Client: The target is the pentapeptide MXKDX repeat protein from the Sinorhizobium/Ensifer group: MLKTMLTAAALFVAATPPAFALSDIVCDQSNMSKLEKDVKSIKDEMKKDYANKELAMAKDALASNDSDKCKTHMSNAMKGNDPM

The starting nanobody, numbered sequentially, is: QVQLQESGGGLVQPGGSLRLSCAASGSSISNNEVGWYRQAPGKQREPVAISKSEGRTNYAEPVKGRFTISRDNAQNKVYLQMNSLKPEDTAVYYCWLFDFSLSTISWGQGTQVTVSS

A model of the two together, with the target as the first chain:
């Protein structure tokens, strides 16, 4: 029976997860607008409320040209409620 | 510097109870929003309970009627009473604080809760 096939991919190491992706966040108005739209689409009201707090802090950081703070808050808003 | 320290996690049988505590320093929980989130293995972190600054509380649907968030403003502590625990409540539980004056969010390091027969 074909239950499952687990292909051992040579790319397993290359598929290293997302700590790299967090450093690639671009803090600008275009990406802020895309993030705002995504946050508005969150269905869970408690998760949306948290994401809105992070989004507001990201917007403030963008206005203050604090790129590191901005990226951090954008990342947190994208994850919803990730403690990291 | 705001610091949150959780305690009270552990291993319990289904139907059991635990009380989690969160001690805050560097910020007062009075007039701020505090809460609890959890993250099960392989899952996204999810909200569990929130105590708003005006006294209102919100609970995630799976825990309504079983979990109760409370505060001790004098000791600057937040609690989560967890009753009628189920295996699906197994997760790391994180304390969380939003400081309205500083416009900052702070997280604890988490405490493990395991519900297993």
């Amino acid at each position: 029976m074909l239950k499952t096939m687990l292909t051992a991919a040579a790319l397993f190491v290359a598929a290293t997860p997302p700590a790299f992706a967090l450093s690639d966040i671009v803090c600008d108005q275009s990406n802020m607008s895309k993030l705002e739209k995504d946050v508005k689409s969150i269905k869970d009201e408690m998760k949306k409320d948290y994401a809105n707090k992070e989004l507001a802090m990201a917007k403030d950081a963008l206005a203050s040209n604090d790129s590191d703070k901005c990226k951090t808050h954008m990342s947190n808003a994208m994850k919803g409620n990730d403690p990291m | 510097q705001v610091q949150l320290q959780e305690s009270g996690g552990g291993l319990v049988q289904p139907g059991g109870s635990l009380r989690l505590s969160c001690a805050a320093s560097g910020s007062s929980i009075s007039n701020n929003e505090v809460g609890w989130y959890r993250q099960a293995p392989g899952k996204q972190r999810e909200p569990v309970a929130i105590s708003k600054s005006e006294g209102r509380t919100n609970y995630a649907e799976p825990v309504k009627g079983r979990f109760t968030i409370s505060r001790d403003n004098a000791q600057n502590k937040v609690y989560l009473q967890m009753n009628s625990l189920k295996p699906e409540d197994t997760a790391v539980y994180y304390c969380w604080l939003f400081d309205f004056s500083l416009s900052t969010i702070s997280w604890g390091q988490g405490t493990q809760v395991t519900v297993s027969s």

Consultant: Every structure and binding outcome here is a computational prediction, with no assay behind it.

Client: Does I50F+F98E strengthen or weaken the complex?

Consultant: It is predicted to weaken it. In the parent sequence, CDR2 Ile50 rests against target Met46, and CDR3 Phe98 against target Lys53 and Met57. The variant has no reliable pose, but trading a greasy ring for a charge may spoil that packing.

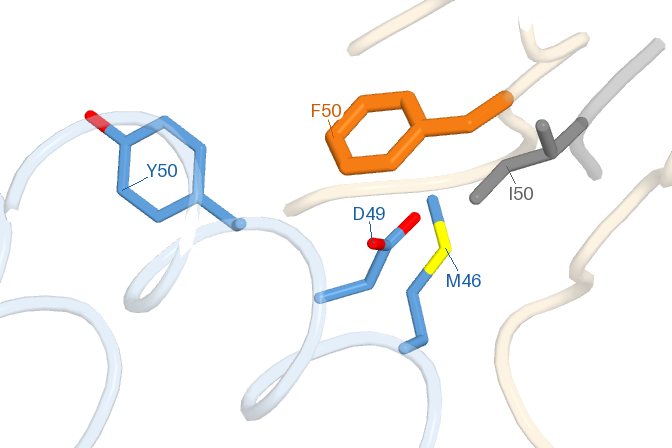
I50F near target Met46, Asp49 and Tyr50, with the old side chain gray, the new orange and target residues blue. These views use one predicted model apiece and draw its polar contacts as dashes; the discussion ignores those that don't recur across predictions.

Client: How would you categorise N31I+E33D+S103P?

Consultant: Strongly affinity-enhancing, by prediction, so it becomes the parent sequence. CDR3 Ser103 only grazed target Met57, whereas proline's ring sits against Met57 and Asp60. In CDR1, Asp33 keeps the salt bridge to target Lys53, and position 31 still makes no lasting contact. Framework Arg45 leaves target Pro83. The proline plausibly helps, though it isn't tested alone.

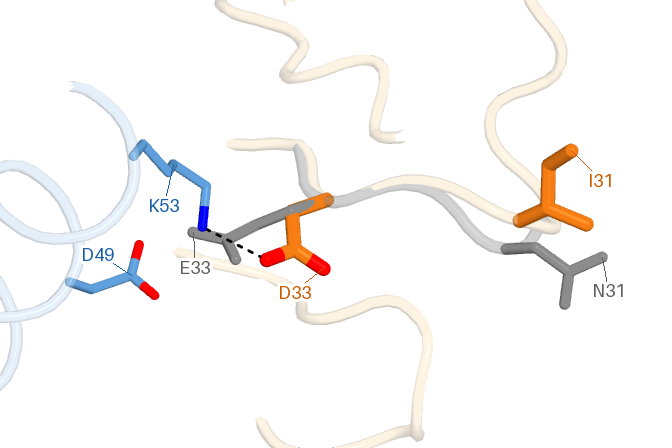
E33D and N31I, with target Asp49 and Lys53.

Client: Does F98L+I105F make the binder stickier?

Consultant: No, far less sticky in the model, with no dependable pose. Binder Phe98 and Ile105 both lay against target Lys53 and Met57, with Ile105 also reaching Tyr50. Moving the ring elsewhere in CDR3 keeps the patch hydrophobic, so shape probably matters too.

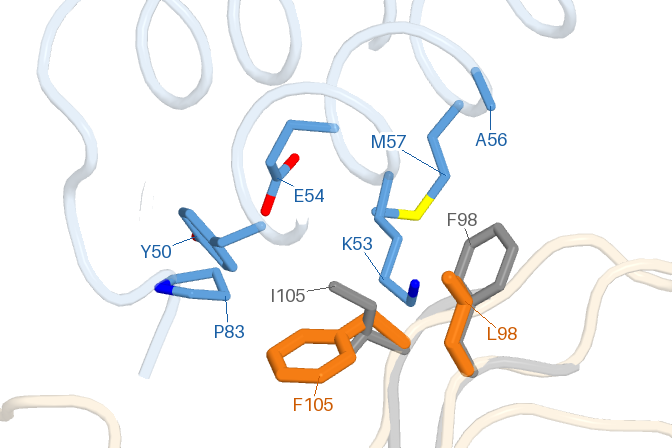
I105F and F98L near target Tyr50, Lys53 and Met57.

Client: Does I50N+F98E strengthen or weaken binding?

Consultant: Predicted binding weakens greatly, and the placement is uncertain. Binder Ile50, which met target Met46 and Asp49, and Phe98 both turn polar, presumably a poor match for the target's methionines.

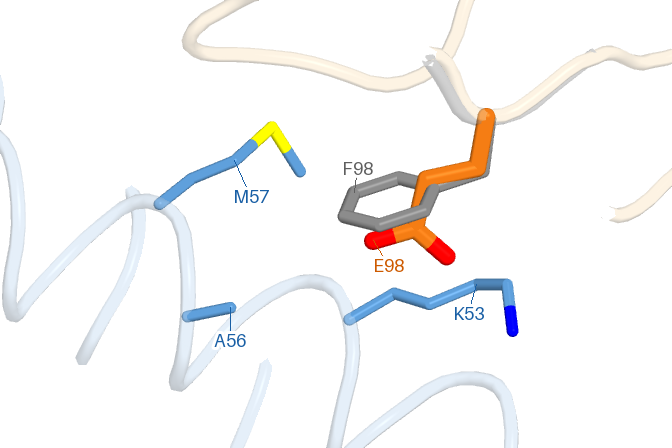
F98E near target Lys53, Ala56 and Met57.

Client: Which category fits F100P+I105M?

Consultant: Affinity-enhancing, as modelled, and both substitutions carry forward. Binder Met105 keeps target Met57 but gives up Ile105's contacts with Tyr50 and Lys53, while binder Pro103 gains target Ala56. Position 100 has no stable contact either way. Proline might stiffen CDR3, but the contacts alone don't explain the gain.

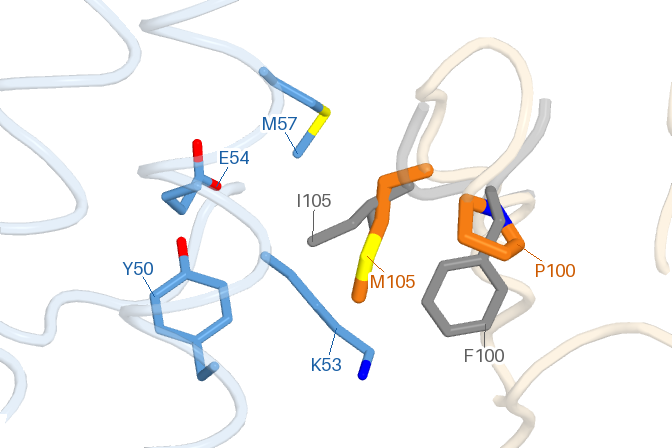
I105M and F100P, with target Tyr50, Lys53 and Met57.

Client: Is K52I+F98T+L102I stickier?

Consultant: No, it is expected to be much less sticky, and no convincing pose emerges. CDR2 Lys52 formed a salt bridge with target Asp49, which isoleucine cannot do, and threonine is much smaller than binder Phe98. Binder Leu102 only brushed target Asp60.

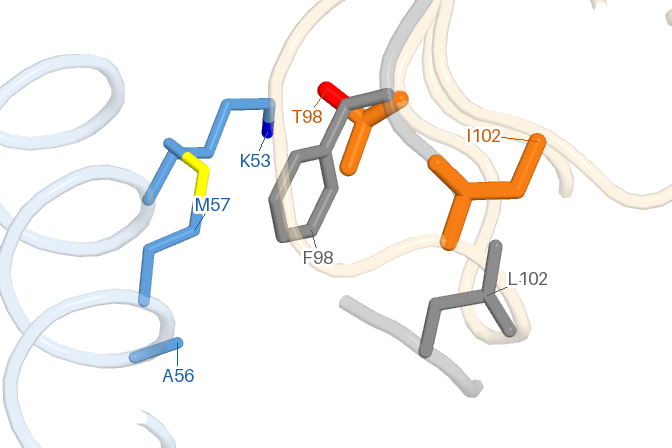
F98T and L102I, with target Lys53, Ala56 and Met57.

Client: What does D33T+F98Y+L102I do to the complex?

Consultant: It is predicted to weaken it severely, leaving the pose unresolved. The binder retains a ring at 98, but Thr33 lacks the charge that paired with target Lys53, a possible contributor.

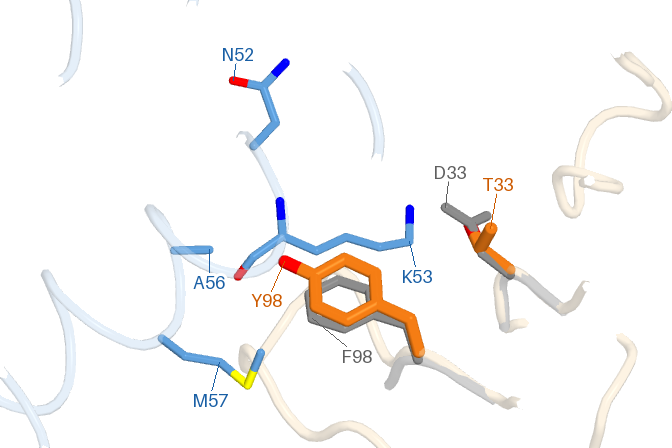
F98Y and D33T near target Asn52, Lys53 and Met57.

Client: How do you classify I50L+L102Y+P103M?

Consultant: Affinity-reducing, according to the prediction. Binder Leu50 still meets target Met46 and Asp49, and Met103 still meets target Ala56, Met57 and Asp60. Tyr102 loses only a marginal contact with target Asp60. The contacts explain little; proline's rigidity may be missed.

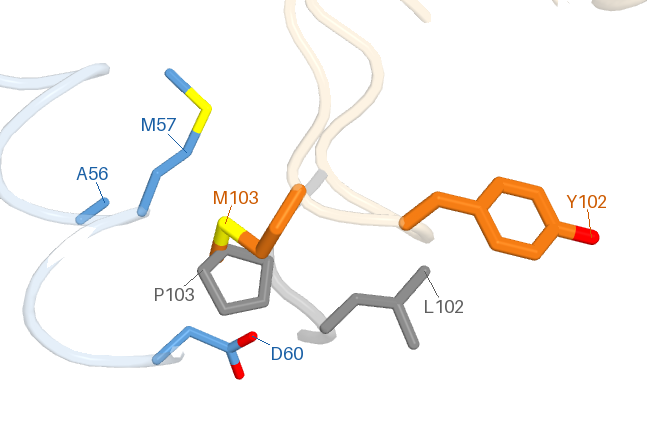
P103M and L102Y, with target Ala56, Met57 and Asp60.

Client: Does I50R+N58I+F98V make it stickier?

Consultant: No, modelled binding falls sharply, without a trustworthy pose. Binder Ile50 and CDR2 Asn58 both touched target Met46. Arginine puts a long, charged chain there, while valine at 98 probably covers less of target Lys53 and Met57.

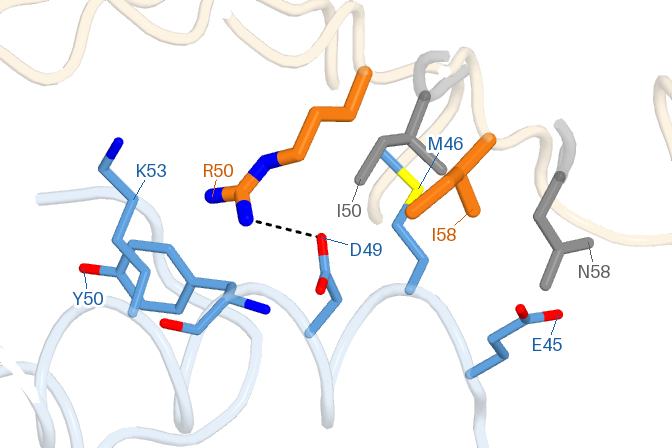
I50R and N58I near target Glu45, Met46 and Asp49.

Client: Does D33Q+N58G strengthen or weaken the complex?

Consultant: The prediction is that it weakens it. Binder Gln33 offers target Lys53 a hydrogen bond in place of the salt bridge, and Gly58 hardly reaches target Met46. Binder Ile50 also loses target Asp49, though Arg45 regains target Pro83. Relieving the like-charge proximity of binder Asp33 and target Asp49 apparently doesn't compensate.

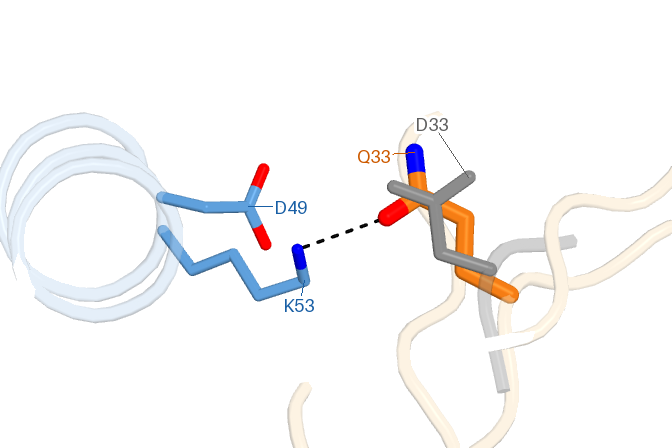
D33Q beside target Asp49 and Lys53.

Client: Where does I50G+W96M+F98P fall?

Consultant: It is computed to be heavily affinity-reducing, with no settled pose. Binder Trp96 and Phe98 both lay along target Lys53, whose hydrocarbon stem suits aromatic rings. Both rings go, as does the side chain at 50, likely stripping away much of the packing.

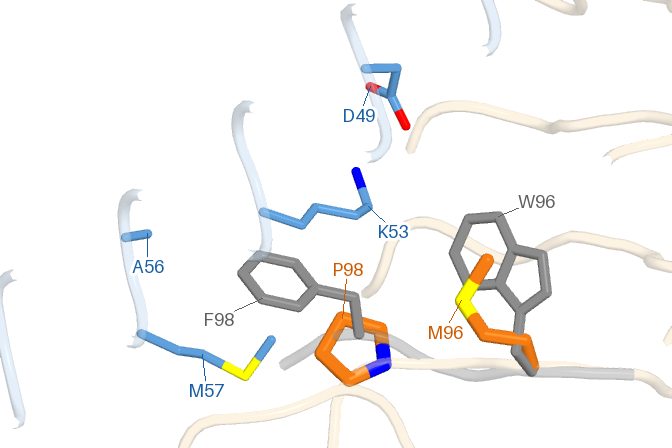
F98P and W96M near target Asp49, Lys53 and Met57.

Client: Is N32Y+N58I any stickier?

Consultant: No, about equally sticky in the model, so the parent sequence stays. Binder Ile58 adds target Glu45 to its Met46 contact, and binder Arg56 gains a salt bridge with Glu45. Position 32 remains without a consistent partner. Extra contacts don't guarantee a gain.

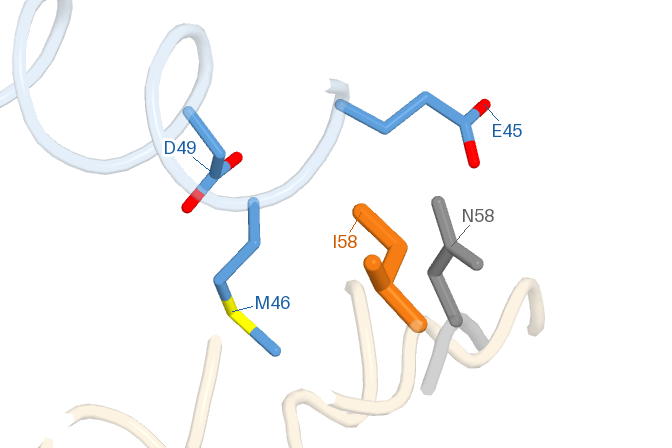
N58I beside target Glu45, Met46 and Asp49.

Client: Does Y59F+F98Y+P103I strengthen or weaken binding?

Consultant: It weakens predicted binding. Binder Tyr98 keeps target Lys53 but loses Met57, while Ile103 retains proline's partners. Position 59 still just skims target Met46, and framework Tyr37 picks up target Pro83. The added hydroxyl at 98 may suit this nonpolar spot poorly.

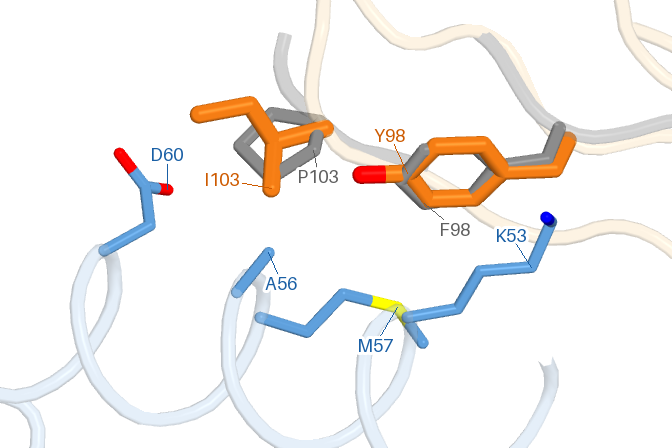
P103I and F98Y near target Lys53, Ala56, Met57 and Asp60.

Client: How would you categorise N58D+F98Y+P103V?

Consultant: Affinity-reducing, as computed. Binder Asp58 and Val103 keep their predecessors' contacts, and Tyr98 again misses target Met57. Both this variant and the last also remove Pro103, so those effects can't be separated.

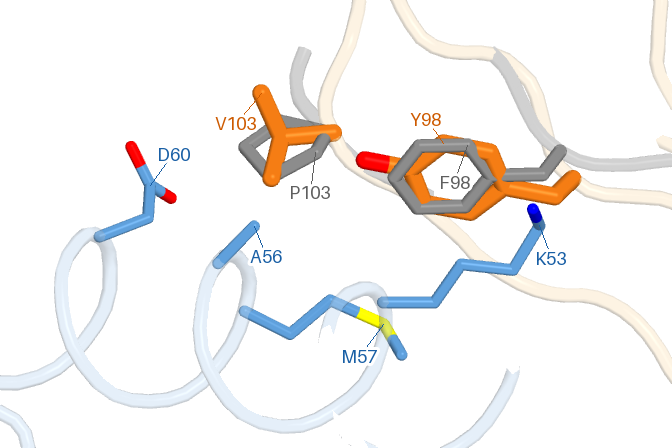
P103V and F98Y near target Lys53, Ala56, Met57 and Asp60.

Client: Does I50L+N58H+F98I make the binder stickier?

Consultant: No, it is predicted to be far less sticky, with no clear placement. Binder positions 50 and 58 both bordered target Met46, but Leu50 kept its contacts earlier, which points suspicion toward His58 or the missing ring at 98.

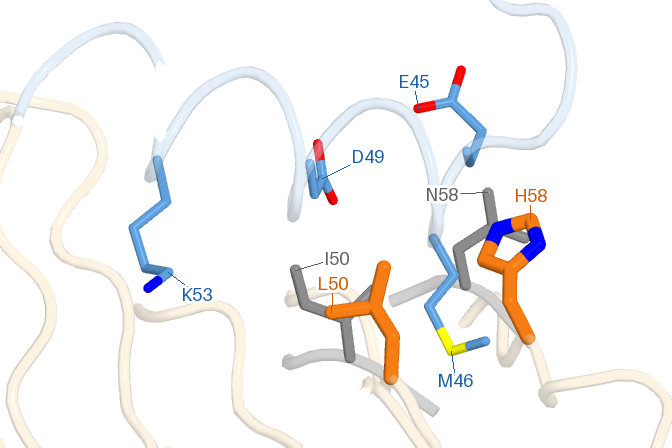
I50L and N58H near target Glu45, Met46 and Asp49.

Client: Does N58I+D99E+S101R strengthen or weaken the complex?

Consultant: It strengthens the modelled complex and becomes the parent sequence. The pose shifts, binder Ile58 again extends from target Met46 to Glu45, and binder Arg56 bridges to Glu45. Those contacts brought no gain alongside N32Y, so the CDR3 substitutions may help indirectly, although neither position holds a target contact before or after.

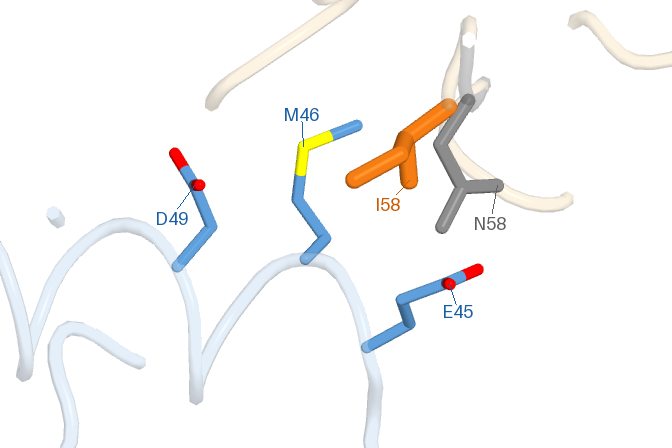
N58I with target Glu45, Met46 and Asp49.

Client: Which category fits R56L+I58E+F98I?

Consultant: Sharply affinity-reducing, by prediction, and the pose is undetermined. Binder Leu56 cannot form the salt bridge with target Glu45, Glu58 could repel that same residue, and Phe98's ring is gone too.

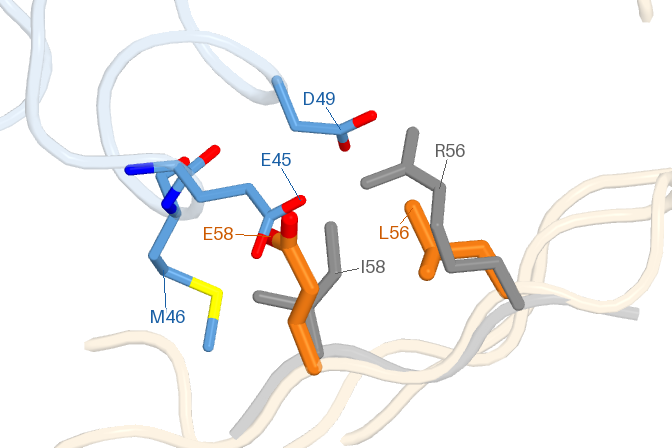
I58E and R56L near target Glu45, Met46 and Asp49.

Client: Is I31H+P100S+L102P stickier?

Consultant: No, expected binding is about the same, so the parent sequence stands. The pose moves, but binder positions 31 and 100 still lack steady partners, and 102 still only grazes target Asp60. These positions seem tolerant, which casts doubt on Pro100 being essential.

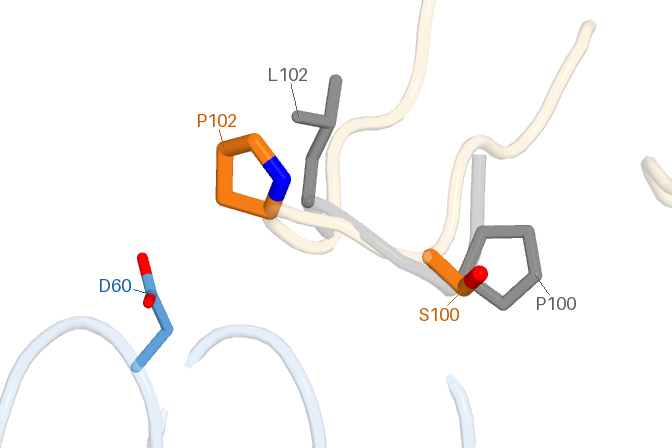
L102P and P100S, with target Asp60.

Client: Which design is best overall?

Consultant: The one carrying N31I+E33D+N58I+D99E+F100P+S101R+S103P+I105M, predicted to bind far better than the start: QVQLQESGGGLVQPGGSLRLSCAASGSSISINDVGWYRQAPGKQREPVAISKSEGRTIYAEPVKGRFTISRDNAQNKVYLQMNSLKPEDTAVYYCWLFEPRLPTMSWGQGTQVTVSS

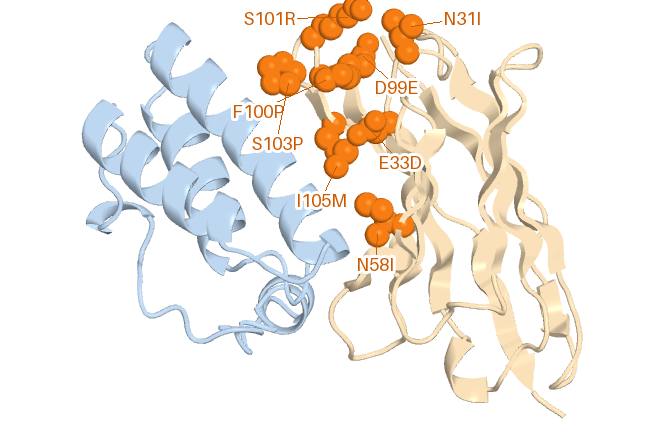
The final complex, target pale blue and binder pale orange, with side chains that differ from the start as orange spheres.

Client: What does this target want from a binder?

Consultant: The predictions favor nonpolar packing along its helical surface, supported by matched charges. On the binder, that means Trp96 and Phe98 against target Lys53, with Phe98 and Met105 on target Met57, and compact Pro103 over target Ala56, Met57 and Asp60. Aliphatic Ile50 and Ile58 cover target Met46, helped by framework Pro47. The favored charges are an acid at binder 33 for target Lys53, and basic residues at binder 52 and 56 for target Asp49 and Glu45.

They argue against removing those salt bridges, making binder position 50 polar or tiny, or replacing Pro103. Above all, they favor keeping Phe98: every variant replacing it fares worse, though each carries other substitutions too.